Side-chain changes in a minibinder against (4S)-4-hydroxy-5-phosphonooxypentane-2,3-dione isomerase

The target was (4S)-4-hydroxy-5-phosphonooxypentane-2,3-dione isomerase from Propionibacteriales.

Target sequence: MITTVCNVHVTDNGIEAFRAASLANAEASRNEPGVTRFDLLQQVDDPTRFILYEEYVDEAATQAHKTTPHYLTWREAVAELMATPRVTYSFGDKL

Starting binder sequence: GEGAKLANMSSAERVRYLLELNKFVVKEIGFPAMLVQLRILRRNPNMSAEEVAEKFLKRFPRYAEYKEKMKKSLEKTKKALQ

Modelled complex:
């Protein structure tokens, strides 16, 4: 199992577009056979900050996700909304 | 004009407006794919709806079957921005 945590910081004007785009991507991603969880979280005390919390059955599933049309269009759509580059951390099995 | 009205909207209002204006194509291709096309249009305001859709499809050919729906949505958006 692979868990990824993607830390996102969007521009003030990008909050609503990012939320809408990322909810659509999450819904599509949950239909991928190798995706077991795909959640969008918004920080309570700073609405410009989000986390994409993702679980995959294996590393191959993480690579398959990055080839999907919904991922590729999402990545293109949100690129201009980033206040800073996003940072993703990958984790193995839960302890 | 109608473009001035969009310029006075908050970002939340603009997202809602664009989702409603394009709701039928968004059901088929998703909001992110629509946003990419709207960015192409914003950066190339003199492109026709067909040219914008073709530029998008060169990068994302998977959506080719929706070309006519995308053109109609882009035509509505171009008119609303004038």
């Amino acid at each position: 199992m692979i868990t990824t945590v993607c830390n996102v910081h969007v521009t003030d004007n990008g909050i609503e577009a990012f939320r809408a785009a990322s909810l659509a991507n999450a819904e599509a991603s949950r239909n991928e056979p190798g995706v077991t969880r795909f959640d969008l979280l918004q920080q309570v005390d700073d609405p410009t900050r989000f986390i994409l919390y993702e679980e995959y059955v294996d590393e191959a599933a993480t690579q398959a996700h990055k080839t999907t049309p919904h991922y590729l269009t999402w990545r293109e759509a949100v690129a201009e909304l980033m206040a800073t580059p996003r940072v993703t951390y990958s984790f193995g099995d839960k302890l | 004009g109608e473009g001035a009205k969009l310029a006075n909207m908050s970002s939340a209002e603009r997202v809602r407006y664009l989702l409603e204006l394009n709701k039928f194509v968004v059901k088929e291709i998703g909001f992110p794919a629509m946003l990419v096309q709207l960015r192409i249009l914003r950066r190339n305001p003199n492109m026709s709806a067909e040219e914008v859709a073709e530029k998008f499809l060169k990068r994302f050919p998977r959506y080719a079957e929706y070309k006519e729906k995308m053109k109609k949505s882009l035509e509505k958006t171009k008119k609303a921005l004038q």

All structures and outcomes here were computed rather than measured, and real binding may differ.

1. V15→H/R42→N scored far below the starting design, which remained the incumbent. The variant could not be placed reliably on the target. Binder V15, on helix 2, had rested against target E16 and A17, while binder R42, on helix 3, had formed a salt bridge with target E80. Either a larger, polar ring in the first spot or the missing charge in the second could have been responsible.

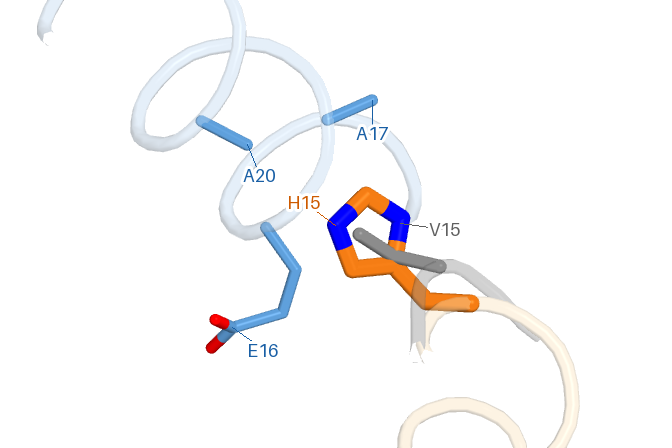
V15→H overlaid on the incumbent's pose near target E16, A17 and A20, with the old side chain gray, the new one orange and target residues blue. These views use one predicted model apiece and draw its polar contacts as dashes; the text counts only contacts that most of the models share.

2. A12→K/V36→H brought a large predicted loss and left no dependable model of the complex. Binder A12 had touched target E16, and binder V36 had lain against target E76 and A77. Lysine beside a glutamate looked reasonable, so crowding by histidine on helix 3 seemed the likelier cause, though neither mutation was tested alone.

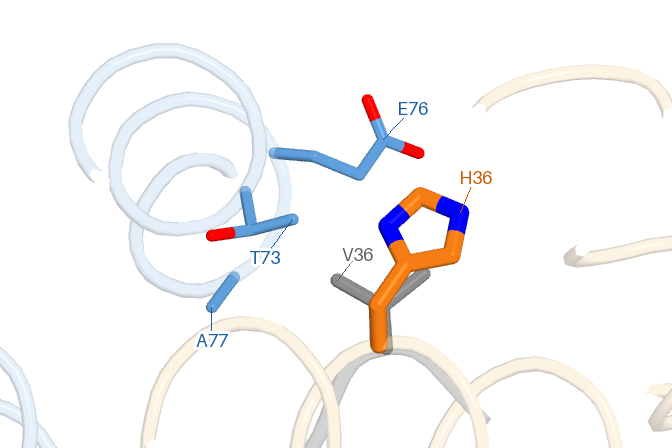
V36→H overlaid on the incumbent's pose, with target T73, E76 and A77.

3. With A33→S/R39→N, predicted affinity was lower. On binder helix 3, serine only grazed target T73, where alanine had packed. Binder R39 had made a salt bridge and a backbone hydrogen bond with target E76; the shorter, neutral asparagine bonded to the backbone of target A77 instead and still touched E80. Binder S11, F56 and Y63 also lost their packing against target N13, T73 and P69, respectively, suggesting a wider loosening.

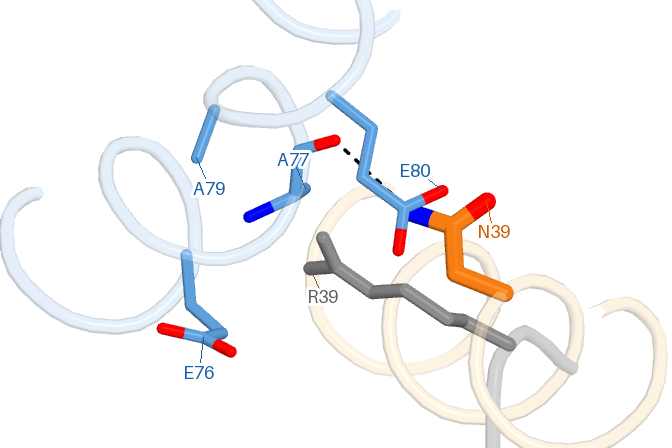
R39→N beside target E76, A77, A79 and E80.

4. F31→H scored far below the incumbent, with no trustworthy binding arrangement. The binder's phenylalanine, on helix 3, had covered target A20 and A21. Alanine side chains offer no hydrogen-bond partners, so the more polar histidine probably paid for shedding water and got little back.

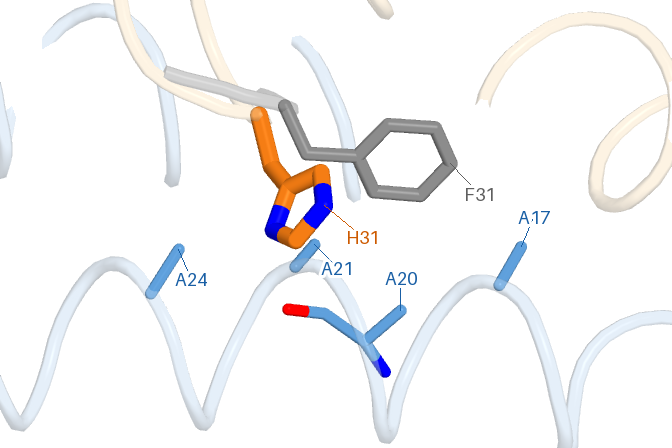
F31→H overlaid on the incumbent's pose, with target A17, A20, A21 and A24.

5. P32→L/V36→L gave a large predicted loss, and the binder's placement became uncertain. Binder P32 had nestled among target A21, A24, T73 and W74, with binder V36 a turn away against target E76 and A77. Both replacements were hydrophobic, which suggested a problem of size or shape where the helices came close.

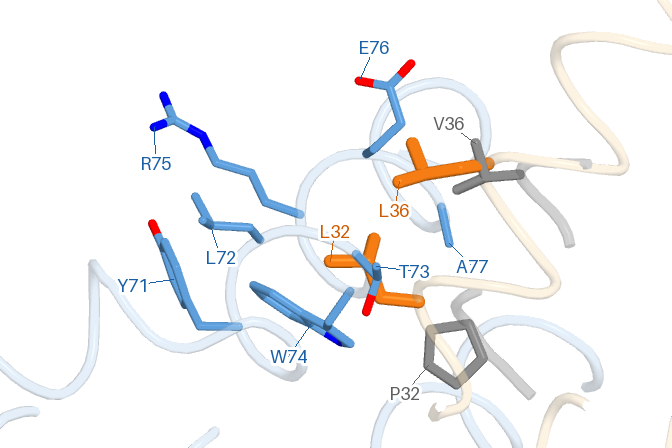
P32→L/V36→L overlaid on the incumbent's pose, with target residues Y71 through A77.

6. R42→E lowered predicted affinity. The binder's salt bridge to target E80 disappeared, and the glutamate found no lasting partner, plausibly because like charges repelled. Binder R39 also lost its salt bridge and backbone hydrogen bond to target E76. A new hydrogen bond from binder Y63 to the backbone of target P69 apparently did not compensate.

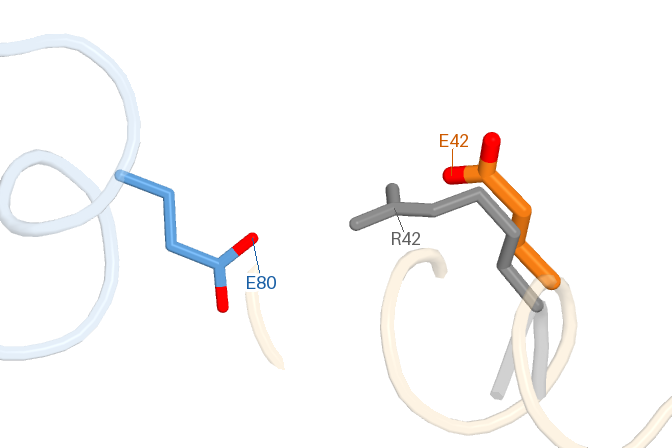
R42→E beside target E80.

7. A12→E/A33→N scored far below the incumbent and yielded no convincing complex. The two binder alanines had sat against target E16 and T73, respectively. Glutamate may have been repelled by E16, and asparagine may have been too large beside T73, but their effects could not be separated.

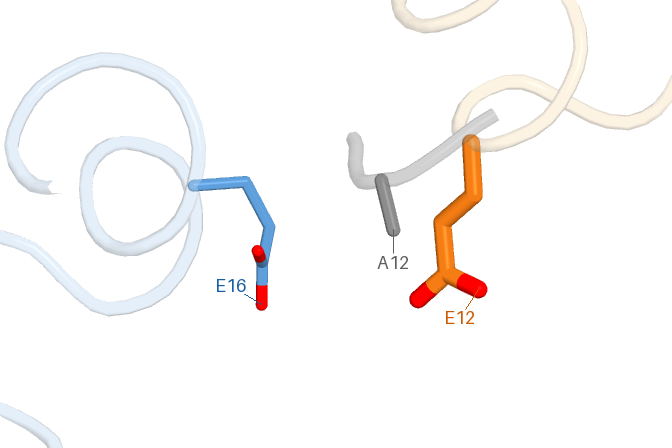
A12→E overlaid on the incumbent's pose, with target E16.

8. Predicted affinity was much lower for P32→L/R42→K, which had no reliable placement. Lysine retained the charge that binder R42 had offered target E80, whereas leucine added bulk at the close contact with target T73 and W74. Together with step 5, this cast suspicion on P32→L, although it was never tried alone.

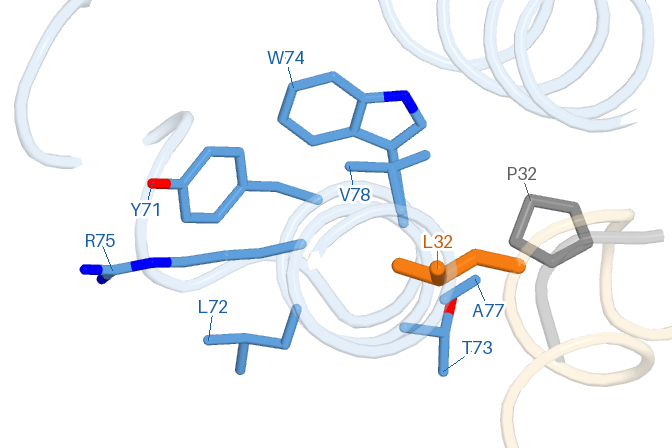
P32→L overlaid on the incumbent's pose, with target residues including T73, W74 and A77.

9. S11→E produced a predicted gain and became the incumbent. On binder helix 2, serine had touched only target N13. Glutamate kept that contact, reached target E16 and hydrogen-bonded to the backbone of E16 and A17. Its carboxylate probably suited the exposed backbone NH groups near the start of that target helix. Binder Y63 also gained a hydrogen bond to the backbone of target P69.

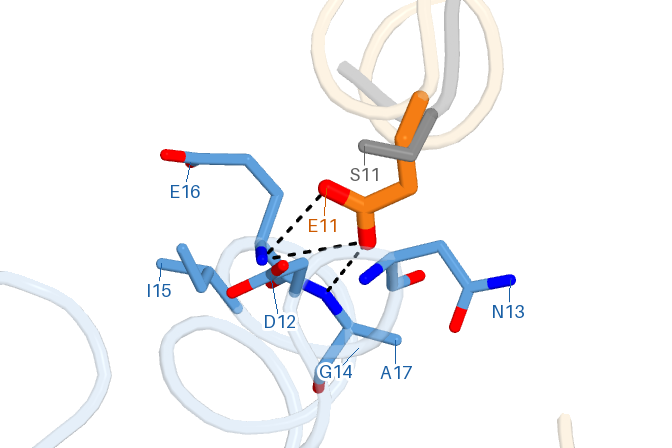
S11→E beside target residues D12 through A17.

10. F31→E/R39→S scored far below the new incumbent, and no credible pose emerged. A charge replaced the binder ring that had covered target A20 and A21, while serine could not reproduce binder R39's salt bridge to target E76. Burying an acid against alanines and removing an ion pair could each have been costly.

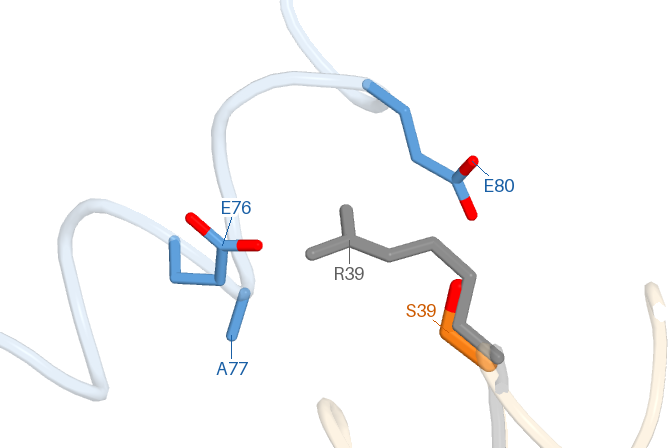
R39→S overlaid on the incumbent's pose, with target E76, A77 and E80.

11. With R59→K/R62→M, predicted affinity was higher, and both mutations were carried forward alongside S11→E. Binder K59, on helix 4, preserved the salt bridge to target E76, and binder M62, in the following loop, lay against target P69 as arginine had. Methionine may have suited the nonpolar proline ring better, but the unchanged partners did not explain the gain or show which mutation mattered.

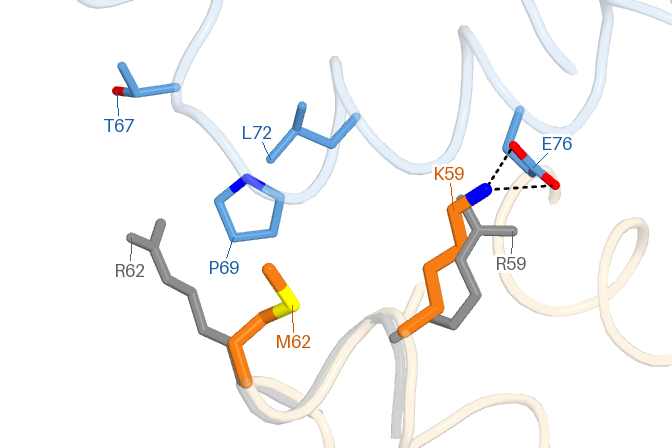
R59→K/R62→M beside target T67, P69, L72 and E76.

12. F56→N caused a large predicted loss, leaving the binding mode unresolved. Binder F56, on helix 4, had pressed against target T73. A small polar amide presumably could not replace that aromatic surface, and it may also have weakened the binder's own packing.

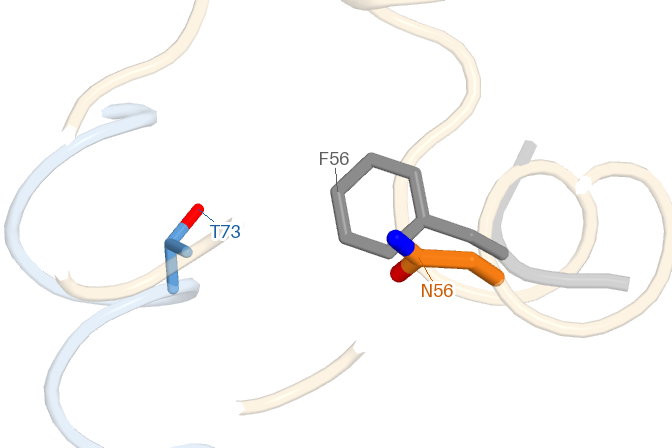
F56→N beside target T73.

13. R39→K/F60→V scored far below the incumbent and could not be positioned with confidence. In the incumbent, binder R39 now paired with target E80 while still bonding to the backbone of E76, and binder loop residue F60 spanned target L72, T73 and E76. Lysine kept the charge without arginine's broad hydrogen-bonding group, and valine had less reach than phenylalanine; either could have mattered.

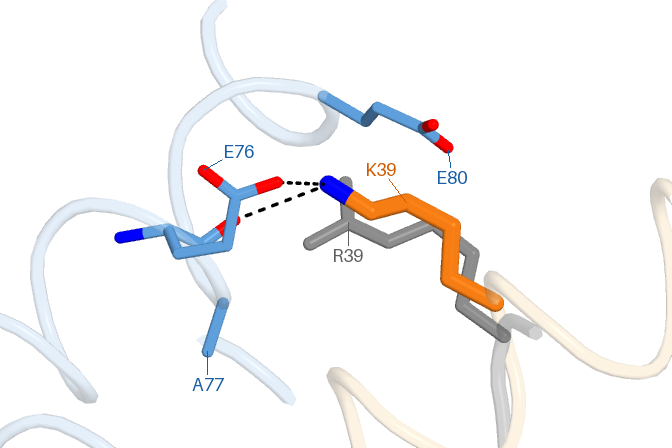
R39→K beside target E76, A77 and E80.

14. Predicted affinity was much lower with R42→Y/F56→L. Neither new binder residue held a stable contact, so the salt bridge to target E80 and the packing on target T73 both went. Binder V15 also left target A17, and binder Y63 lost its hydrogen bond to target P69. Hydrophobicity alone may have been insufficient at binder position 56, though the lost charge at 42 confounded that reading.

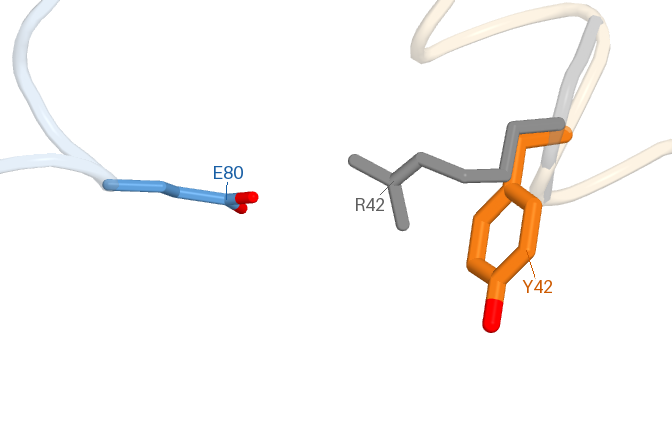
R42→Y beside target E80.

15. L35→K/F60→Y led to a large predicted loss, without a well-defined complex. Binder L35, on helix 3, had touched target A77, so lysine brought charge to a nonpolar contact. Tyrosine added a hydroxyl to the ring that had lain across target L72, T73 and E76. Either polar group may have been hard to accommodate.

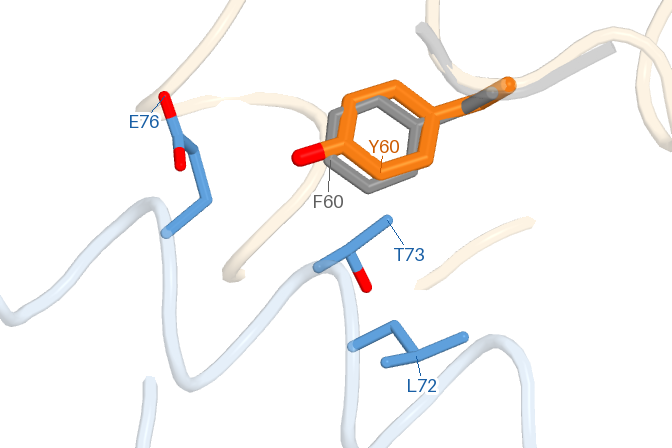
F60→Y overlaid on the incumbent's pose, with target L72, T73 and E76.

16. V26→I/F31→V scored above the incumbent, and both mutations were kept. Binder position 26, on helix 2, had no persistent target contact before or after. Binder V31 met target A20 and A24, where phenylalanine had met A20 and A21. Binder R16 gained packing and a salt bridge with target E16, and binder L35 reached target A17, while binder E11 lost its backbone hydrogen bonds and its packing on target E16. A smaller but still nonpolar residue at 31 may have let the helices settle differently, although I26 could have contributed from within the binder.

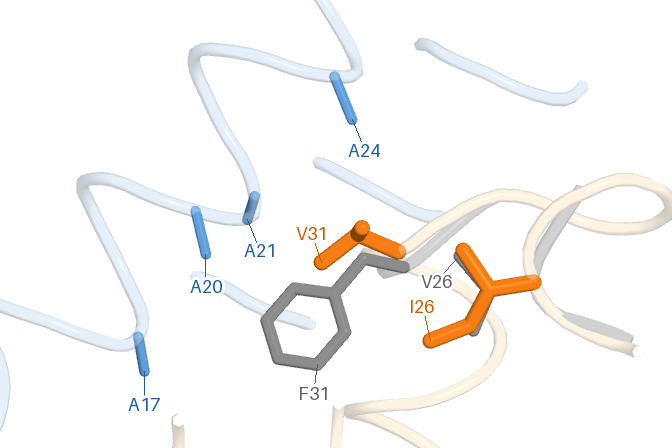
V26→I/F31→V with target A17, A20, A21 and A24.

17. F60→I gave a large predicted loss and no reliable pose, so the incumbent stayed. Binder F60 had covered target L72, T73 and E76. Since isoleucine is also hydrophobic, the flat ring's shape and reach probably mattered, consistent with the valine variant in step 13.

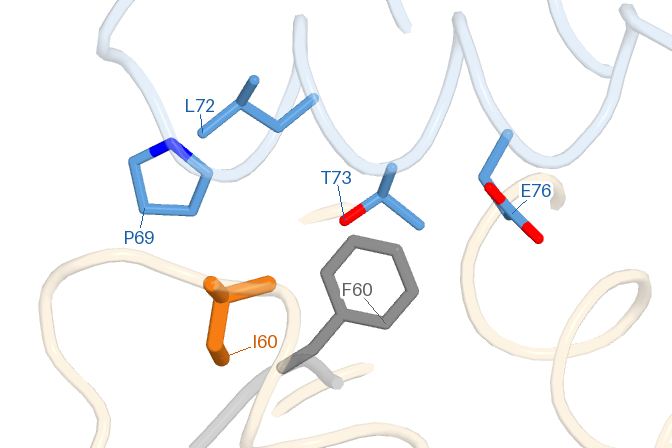
F60→I beside target P69, L72, T73 and E76.

The best design overall came from step 16. It carried S11→E/V26→I/F31→V/R59→K/R62→M and scored far above the start, with a confidently predicted interface.

Final binder sequence: GEGAKLANMSEAERVRYLLELNKFVIKEIGVPAMLVQLRILRRNPNMSAEEVAEKFLKKFPMYAEYKEKMKKSLEKTKKALQ

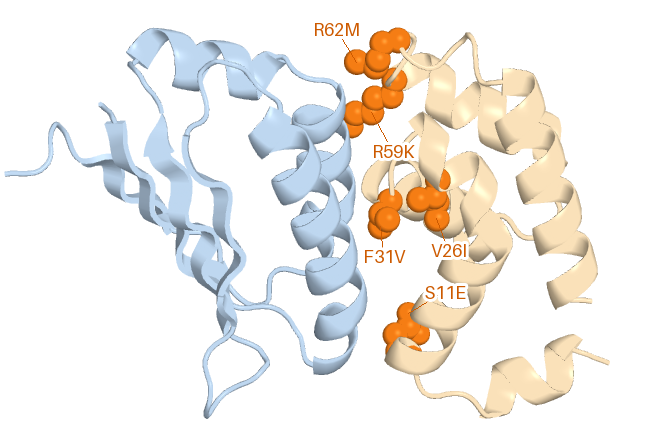
The whole final complex, with the target pale blue, the binder pale orange and side chains that differ from the start as orange spheres.

The predictions favored a compact, nonpolar face on binder helix 3. V31, P32, A33, L35 and V36 together covered the target's alanines (A17, A20, A21, A24 and A77) along with T73 and W74. Binder position 31 accepted phenylalanine or valine, while variants with histidine or glutamate there fared badly. Next to this face, phenylalanine was preferred at binder positions 56 and 60, around target T73, with binder M62 and Y63 against target P69.

Around that center, the predictions favored positive binder residues opposite the target's glutamates: R16 for E16, K59 for E76, and R39 and R43 for E80. Binder R42 was best left alone, although its salt bridge was absent from the final model. On binder helix 2, the small A12 and V15 were retained and glutamate was favored at 11, though its backbone hydrogen bonds did not persist. The changes to avoid, several inferred only from paired mutations, were polar or charged groups against the target's alanines, extra bulk at binder positions 32, 33 and 36, replacement of either phenylalanine at 56 or 60, and an acid facing target E80.